The starting design is an 89-residue helical minibinder that lies with its third helix across peptidyl-prolyl cis-trans isomerase C from Pseudomonas alcaligenes, while its fourth helix touches the edge of the site.

Target sequence: MPKAMARHILVKTEAEAAALKKRIAAGEAFDVLAKKYSTCPSGKKGGDLGEVRPGQMVRAVDQVIFKKPLREVHGPVKTQFGYHLIQVFYRE

Starting binder sequence: SAEEFLRELEEVLRGMPPEVREMIVRAARRIVEALEGGRVEEVEPDDSYILIEAGFDIEDRYSSRRARRVVRRIREILELVSRLREARR

Along the third helix, binder Y49 nestles among target H8, M57, V58 and F81, and binder D46 and I50 also meet F81. Further on, binder E53, F56 and D57 gather around target P41, and binder D60 pairs with target K44. From the fourth helix, binder S82 rests against target R53, and binder R85 hydrogen-bonds to the backbone of target G55.

Every structure and every effect on binding described here comes from computation, not experiment. Each variant is compared with the parent sequence, the best design so far, and all swaps are in the binder.

Q: What does E to M at position 53, in the third helix, do?

A: Predicted affinity falls sharply. The glutamate hydrogen-bonds to target H8 and to both the side chain and backbone of target S42, while lying against C40 and P41. With methionine, the model finds no reliable placement for the binder. Methionine has similar reach but no carboxylate, so the missing hydrogen bonds are the likely cause.

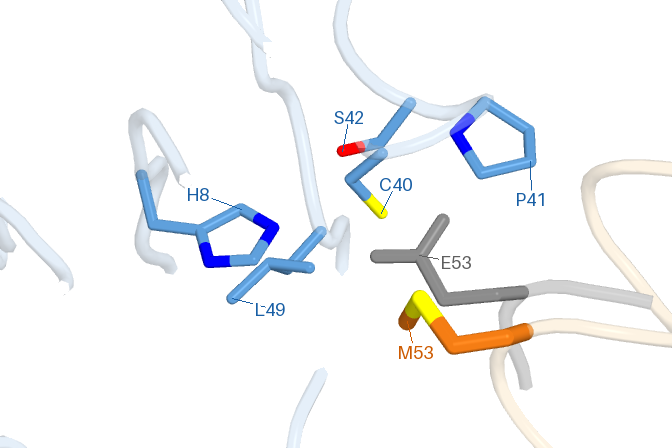
E to M at position 53, with the old side chain in gray, the new one in orange, and target H8, C40, P41, S42 and L49 in blue. Only one of the repeated predictions is pictured each time, with dashes for its possible hydrogen bonds; some don't hold up in repeat predictions, and the text doesn't count them.

Q: How does E to R at position 10, in the first helix, fare?

A: The variant ranks higher and becomes the parent sequence. Neither residue keeps a steady contact with the target. The swap reverses a charge, which could alter the binder's own electrostatics, but the contacts do not explain the gain.

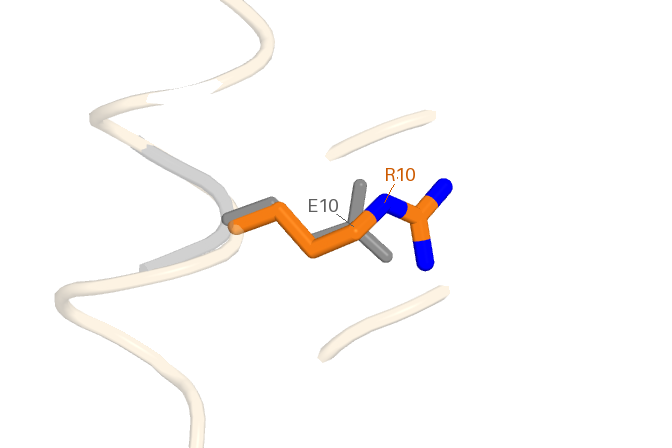
E to R at position 10, with no target residue near enough to draw.

Q: What follows from E to A at position 53?

A: By the model, this variant is far less likely to bind. Alanine's methyl group can neither hydrogen-bond to target H8 and S42 nor fill the glutamate's space beside C40 and P41, and no dependable complex emerges. A long and a short nonpolar residue both fare badly, which points to a need for the polar tip.

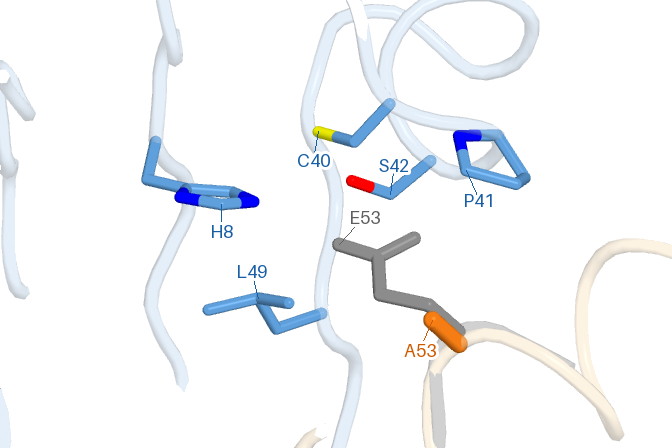
E to A at position 53, overlaid on the parent's pose, with target H8, C40, P41, S42 and L49.

Q: What about P to D at position 45, early in the third helix?

A: The swap is expected to hurt badly. Proline only grazes the target stretch from G55 to R59, yet with aspartate the binder's position becomes uncertain. Such light contacts do not explain the loss. One possibility is that a short, charged side chain sits poorly against the target backbone here, even with R59 nearby.

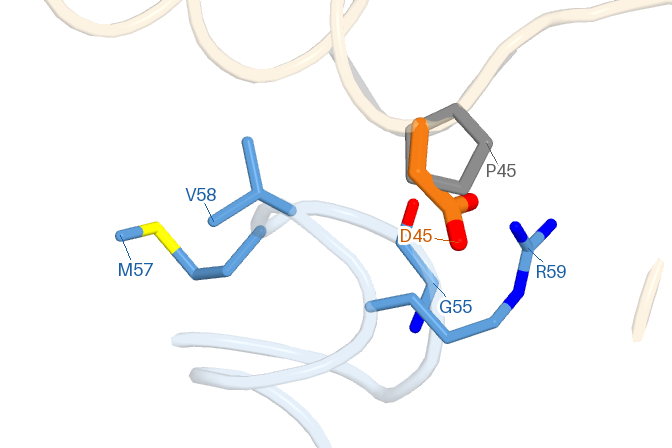
P to D at position 45, overlaid on the parent's pose, with target G55, M57, V58 and R59.

Q: How does S to A at position 82, in the fourth helix, compare?

A: Predicted affinity is about unchanged, and the swap is not kept. In the parent sequence, serine touches target R53 and hydrogen-bonds to target Q56. Alanine keeps the first contact and loses the second, suggesting that this hydrogen bond adds little.

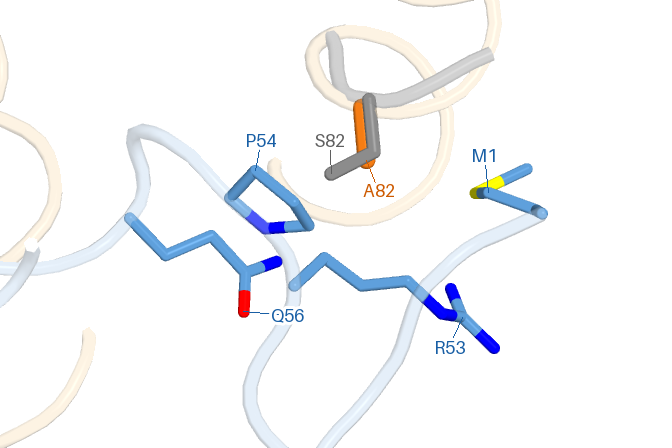
S to A at position 82, with target M1, R53, P54 and Q56.

Q: What does E to M at position 53 do now that the binder carries R10?

A: It again ranks far lower. The glutamate's hydrogen bonds to target H8 and S42 are forfeited, and the model cannot settle on a bound arrangement. The arginine in the first helix evidently does not make up for them.

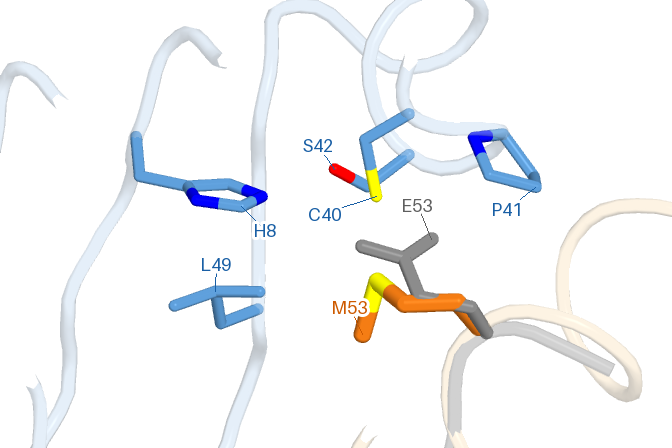
E to M at position 53, with target H8, C40, P41, S42 and L49.

Q: What is the effect of F to Y at position 56, in the third helix?

A: The variant is predicted to bind much more weakly. In the parent sequence, phenylalanine lies against target P41, S42, K45 and L49, whereas tyrosine yields no trustworthy placement. The only addition is a hydroxyl, which may crowd this patch or be shielded from water without finding a partner.

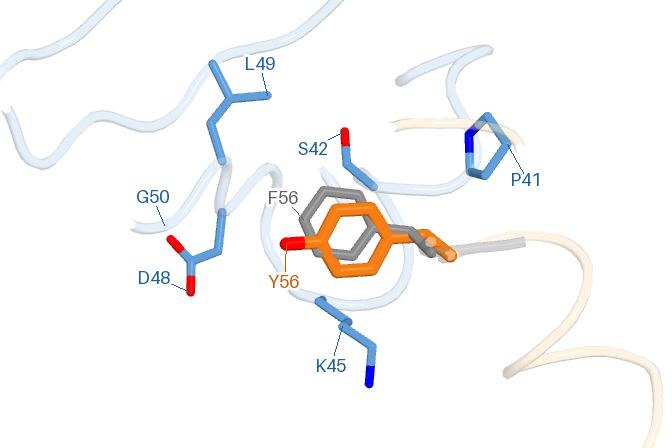
F to Y at position 56, with target P41, S42, K45, D48, L49 and G50.

Q: Next door, how does D to A at position 57 turn out?

A: Predicted affinity falls. Both residues touch target P41, and binder D60 even gains a close contact with target K44, so the contacts leave the loss unexplained. The aspartate's charge may be useful near the lysines on this part of the target.

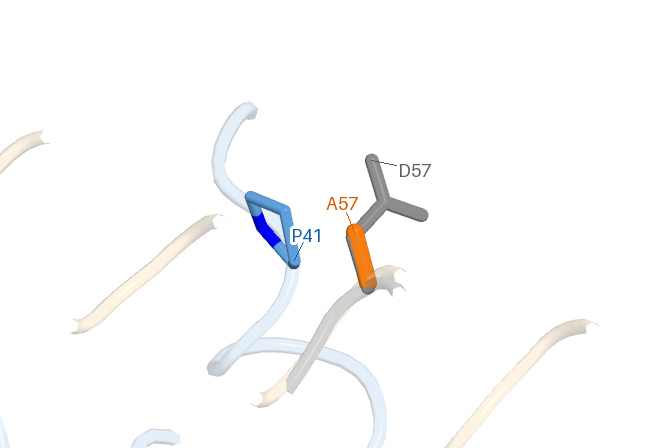
D to A at position 57, with target P41.

Q: What happens with D to V at position 46, in the third helix?

A: This variant ranks far below the parent sequence. Aspartate sits against target V58 and F81 and hydrogen-bonds to target Q80. Valine might seem suited to those greasy neighbours, but it leaves the binding arrangement unresolved. It cannot make the hydrogen bond, and its branched shape is less favorable in a helix, so either could contribute.

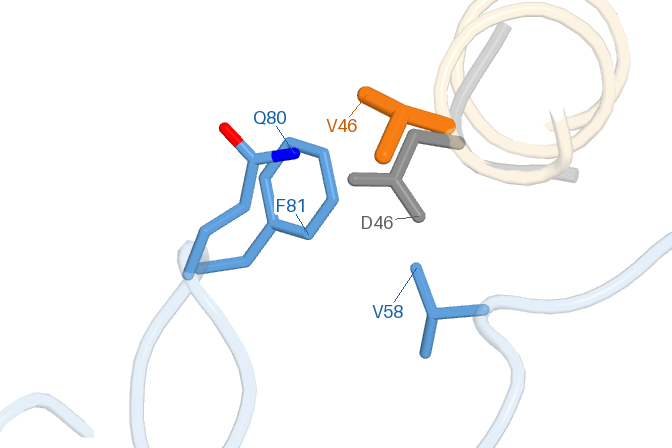
D to V at position 46, overlaid on the parent's pose, with target V58, Q80 and F81.

Q: What comes of combining M to I at position 16, in a loop, I to F at position 52, in the third helix, and S to W at position 82?

A: Together they are expected to hurt. Position 16 has no lasting target contact either way. Binder F52 keeps the isoleucine's contact with target Q56 and adds M57. Binder W82 spreads over target M1, P2, R53 and P54 but gives up the serine's hydrogen bond to Q56. Elsewhere, binder D60 settles against target K44, and binder R85 loses its bond to target G55. Touching more of the target does not ensure a better fit, though no single swap can be blamed.

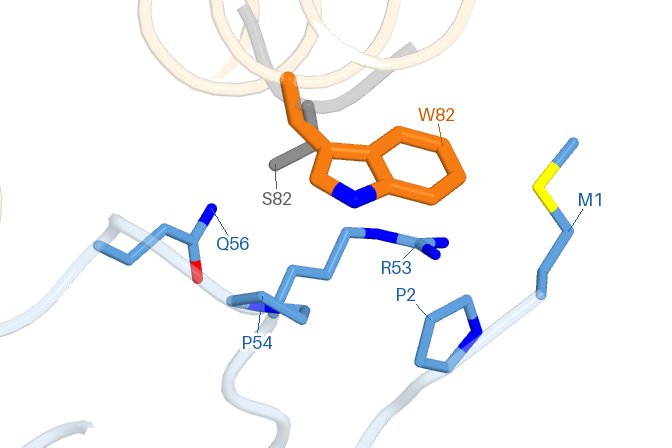
S to W at position 82, with target M1, P2, R53, P54 and Q56.

Q: How does E to A at position 86, in the fourth helix, fare?

A: It ranks about level with the parent sequence, which stays. Glutamate only brushes target M1 and P2, while alanine rests on M1. This edge of the interface seems indifferent to the exchange.

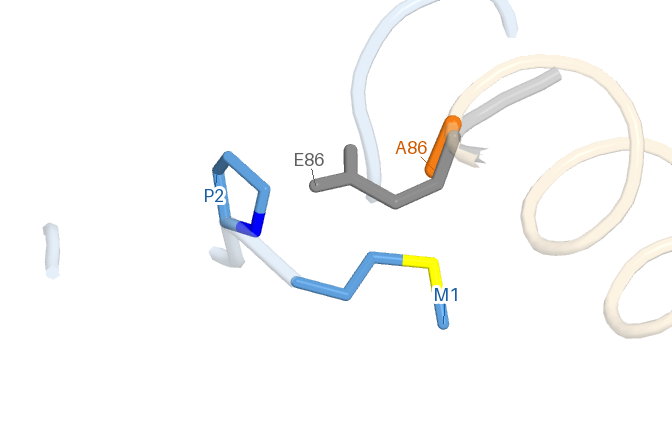
E to A at position 86, with target M1 and P2.

Q: What does F to S at position 56 do?

A: Predicted affinity drops steeply. Serine is too small to replace the ring against target P41, S42, K45 and L49, and no convincing complex is found. Alongside the tyrosine result, this suggests a patch that wants a nonpolar group of a particular size.

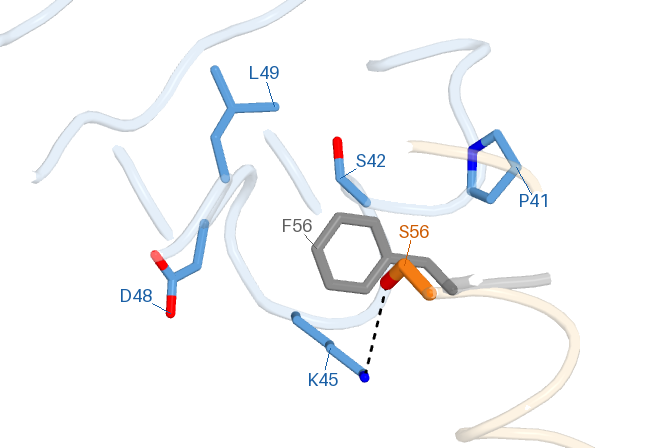
F to S at position 56, with target P41, S42, K45, D48 and L49.

Q: What about D to E at position 60, in the third helix?

A: The model makes this variant less likely to bind. Aspartate forms a salt bridge with target K44, while glutamate touches the lysine without forming one. The charge is the same, so the extra methylene probably carries the carboxylate out of position.

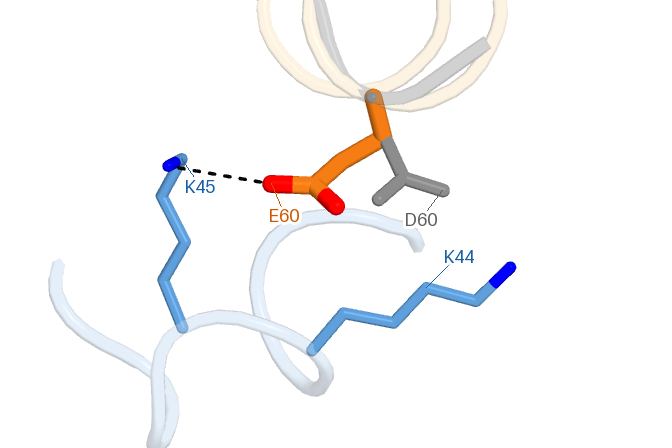
D to E at position 60, with target K44 and K45.

Q: What follows from A to L at position 34, in the second helix?

A: The variant is predicted to bind more tightly and becomes the parent sequence, carrying R10 and L34. Neither alanine nor leucine holds a contact with the target, and binder R85 loses its hydrogen bond to the backbone of target G55, so the contacts do not account for the gain. Leucine may support the binder's own fold, but that is conjecture.

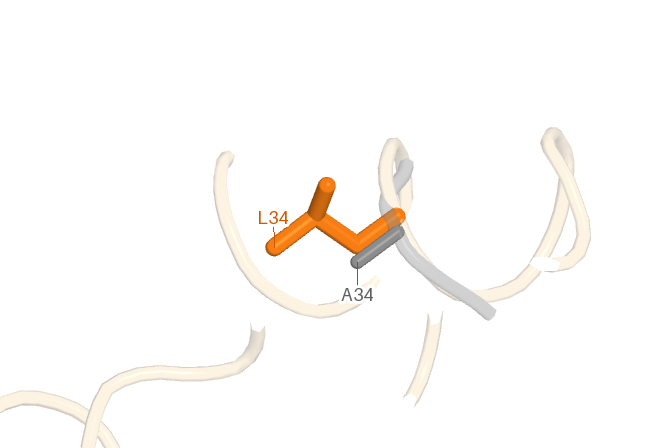
A to L at position 34, with no target residue near enough to draw.

Q: How does A to P at position 2, in the first helix, compare?

A: Predicted affinity holds roughly steady, and the parent sequence is retained. Neither residue engages the target. Proline disrupts the middle of a helix but is often tolerated in the first turn, which may apply here.

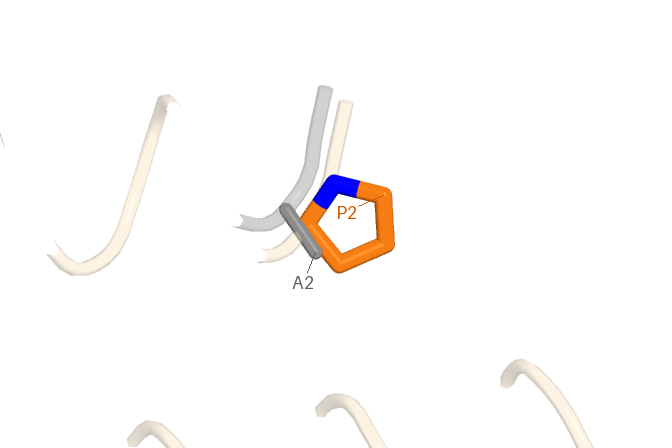
A to P at position 2, with no target residue within drawing range.

Q: What happens when A to P at position 2 comes with V to E at position 25, in the second helix, and P to Q at position 45?

A: Predicted affinity rises, and all three swaps enter the parent sequence. Positions 2 and 25 have no steady target contact before or after. Where binder P45 only skimmed the surface, Q45 lies against target G55, V58 and R59 and hydrogen-bonds to the backbone of target M57. Binder E79 also gains contact with target R53, while binder D46 loses target V58 and binder F56 loses target K45.

Glutamine is a plausible contributor: unlike the aspartate tried here, it is neutral, reaches further and can donate a hydrogen bond. The position 2 swap changes little alone, but nothing separates Q45 from E25, so the credit belongs to the combination.

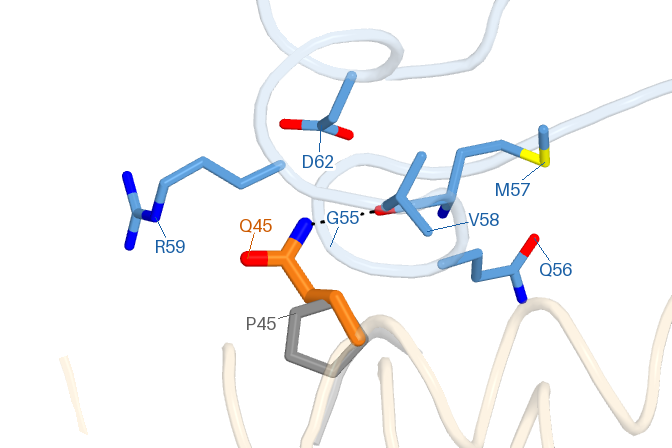
P to Q at position 45, with target G55, Q56, M57, V58, R59 and D62.

Q: What is the effect of F to T at position 56?

A: The variant ranks lower and is not kept. Phenylalanine covers target P41, S42 and L49, whereas threonine meets P41 and K45. A new salt bridge from binder E59 to target K45 apparently cannot repay the loss of the ring. The fall is milder than with serine or tyrosine, although the parent sequence also differs.

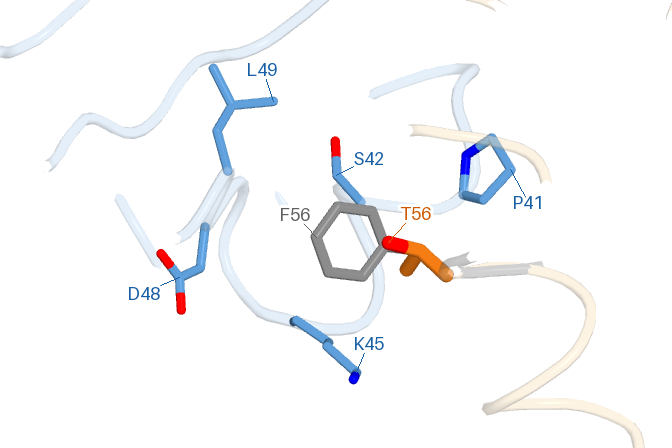
F to T at position 56, with target P41, S42, K45, D48 and L49.

The best design overall carries A to P at position 2, E to R at position 10, V to E at position 25, A to L at position 34 and P to Q at position 45. It ranks far higher than the starting design, and its interface is predicted with confidence.

Final binder sequence: SPEEFLRELREVLRGMPPEVREMIERAARRIVELLEGGRVEEVEQDDSYILIEAGFDIEDRYSSRRARRVVRRIREILELVSRLREARR

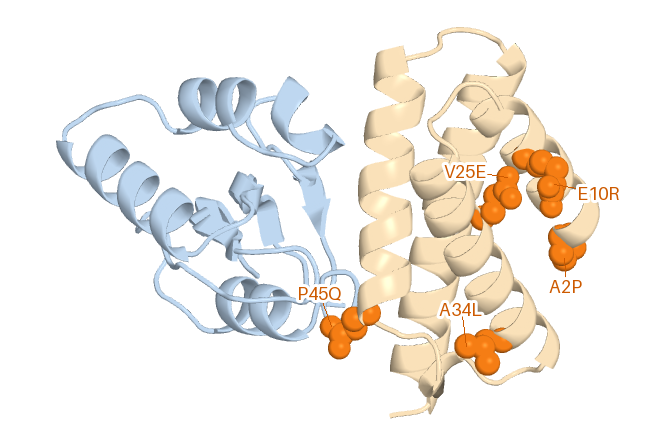
The whole final complex, with the target in pale blue, the binder in pale orange and the side chains that differ from the start as orange spheres.

For this target, the predictions favor a helix that mixes nonpolar contacts with precisely placed acids. On the binder, they favor glutamate at 53 for target H8 and S42, phenylalanine at 56 for target P41 and L49, and aspartate at 46 for target Q80 and F81. Aspartate is also preferred at 57, beside target P41, and at 60, where it pairs with target K44. Glutamine at 45, reaching the backbone of target M57, belongs to the favored combination. Binder Y49 and I50 cover the patch around target F81, and binder S48 and I52 meet target Q56, though none of these is tested alone.

The fourth helix adds a salt bridge from binder E79 to target R53 and contacts with target M1, and it tolerates alanine at 82 or 86. Away from the interface, the predictions favor binder R10 and L34 for reasons the contacts do not reveal. They disfavor the nonpolar replacements tried at 46, 53 and 57, aspartate at 45, a longer acid at 60, hydroxyl-bearing side chains at 56, and the combination of binder I16, F52 and W82.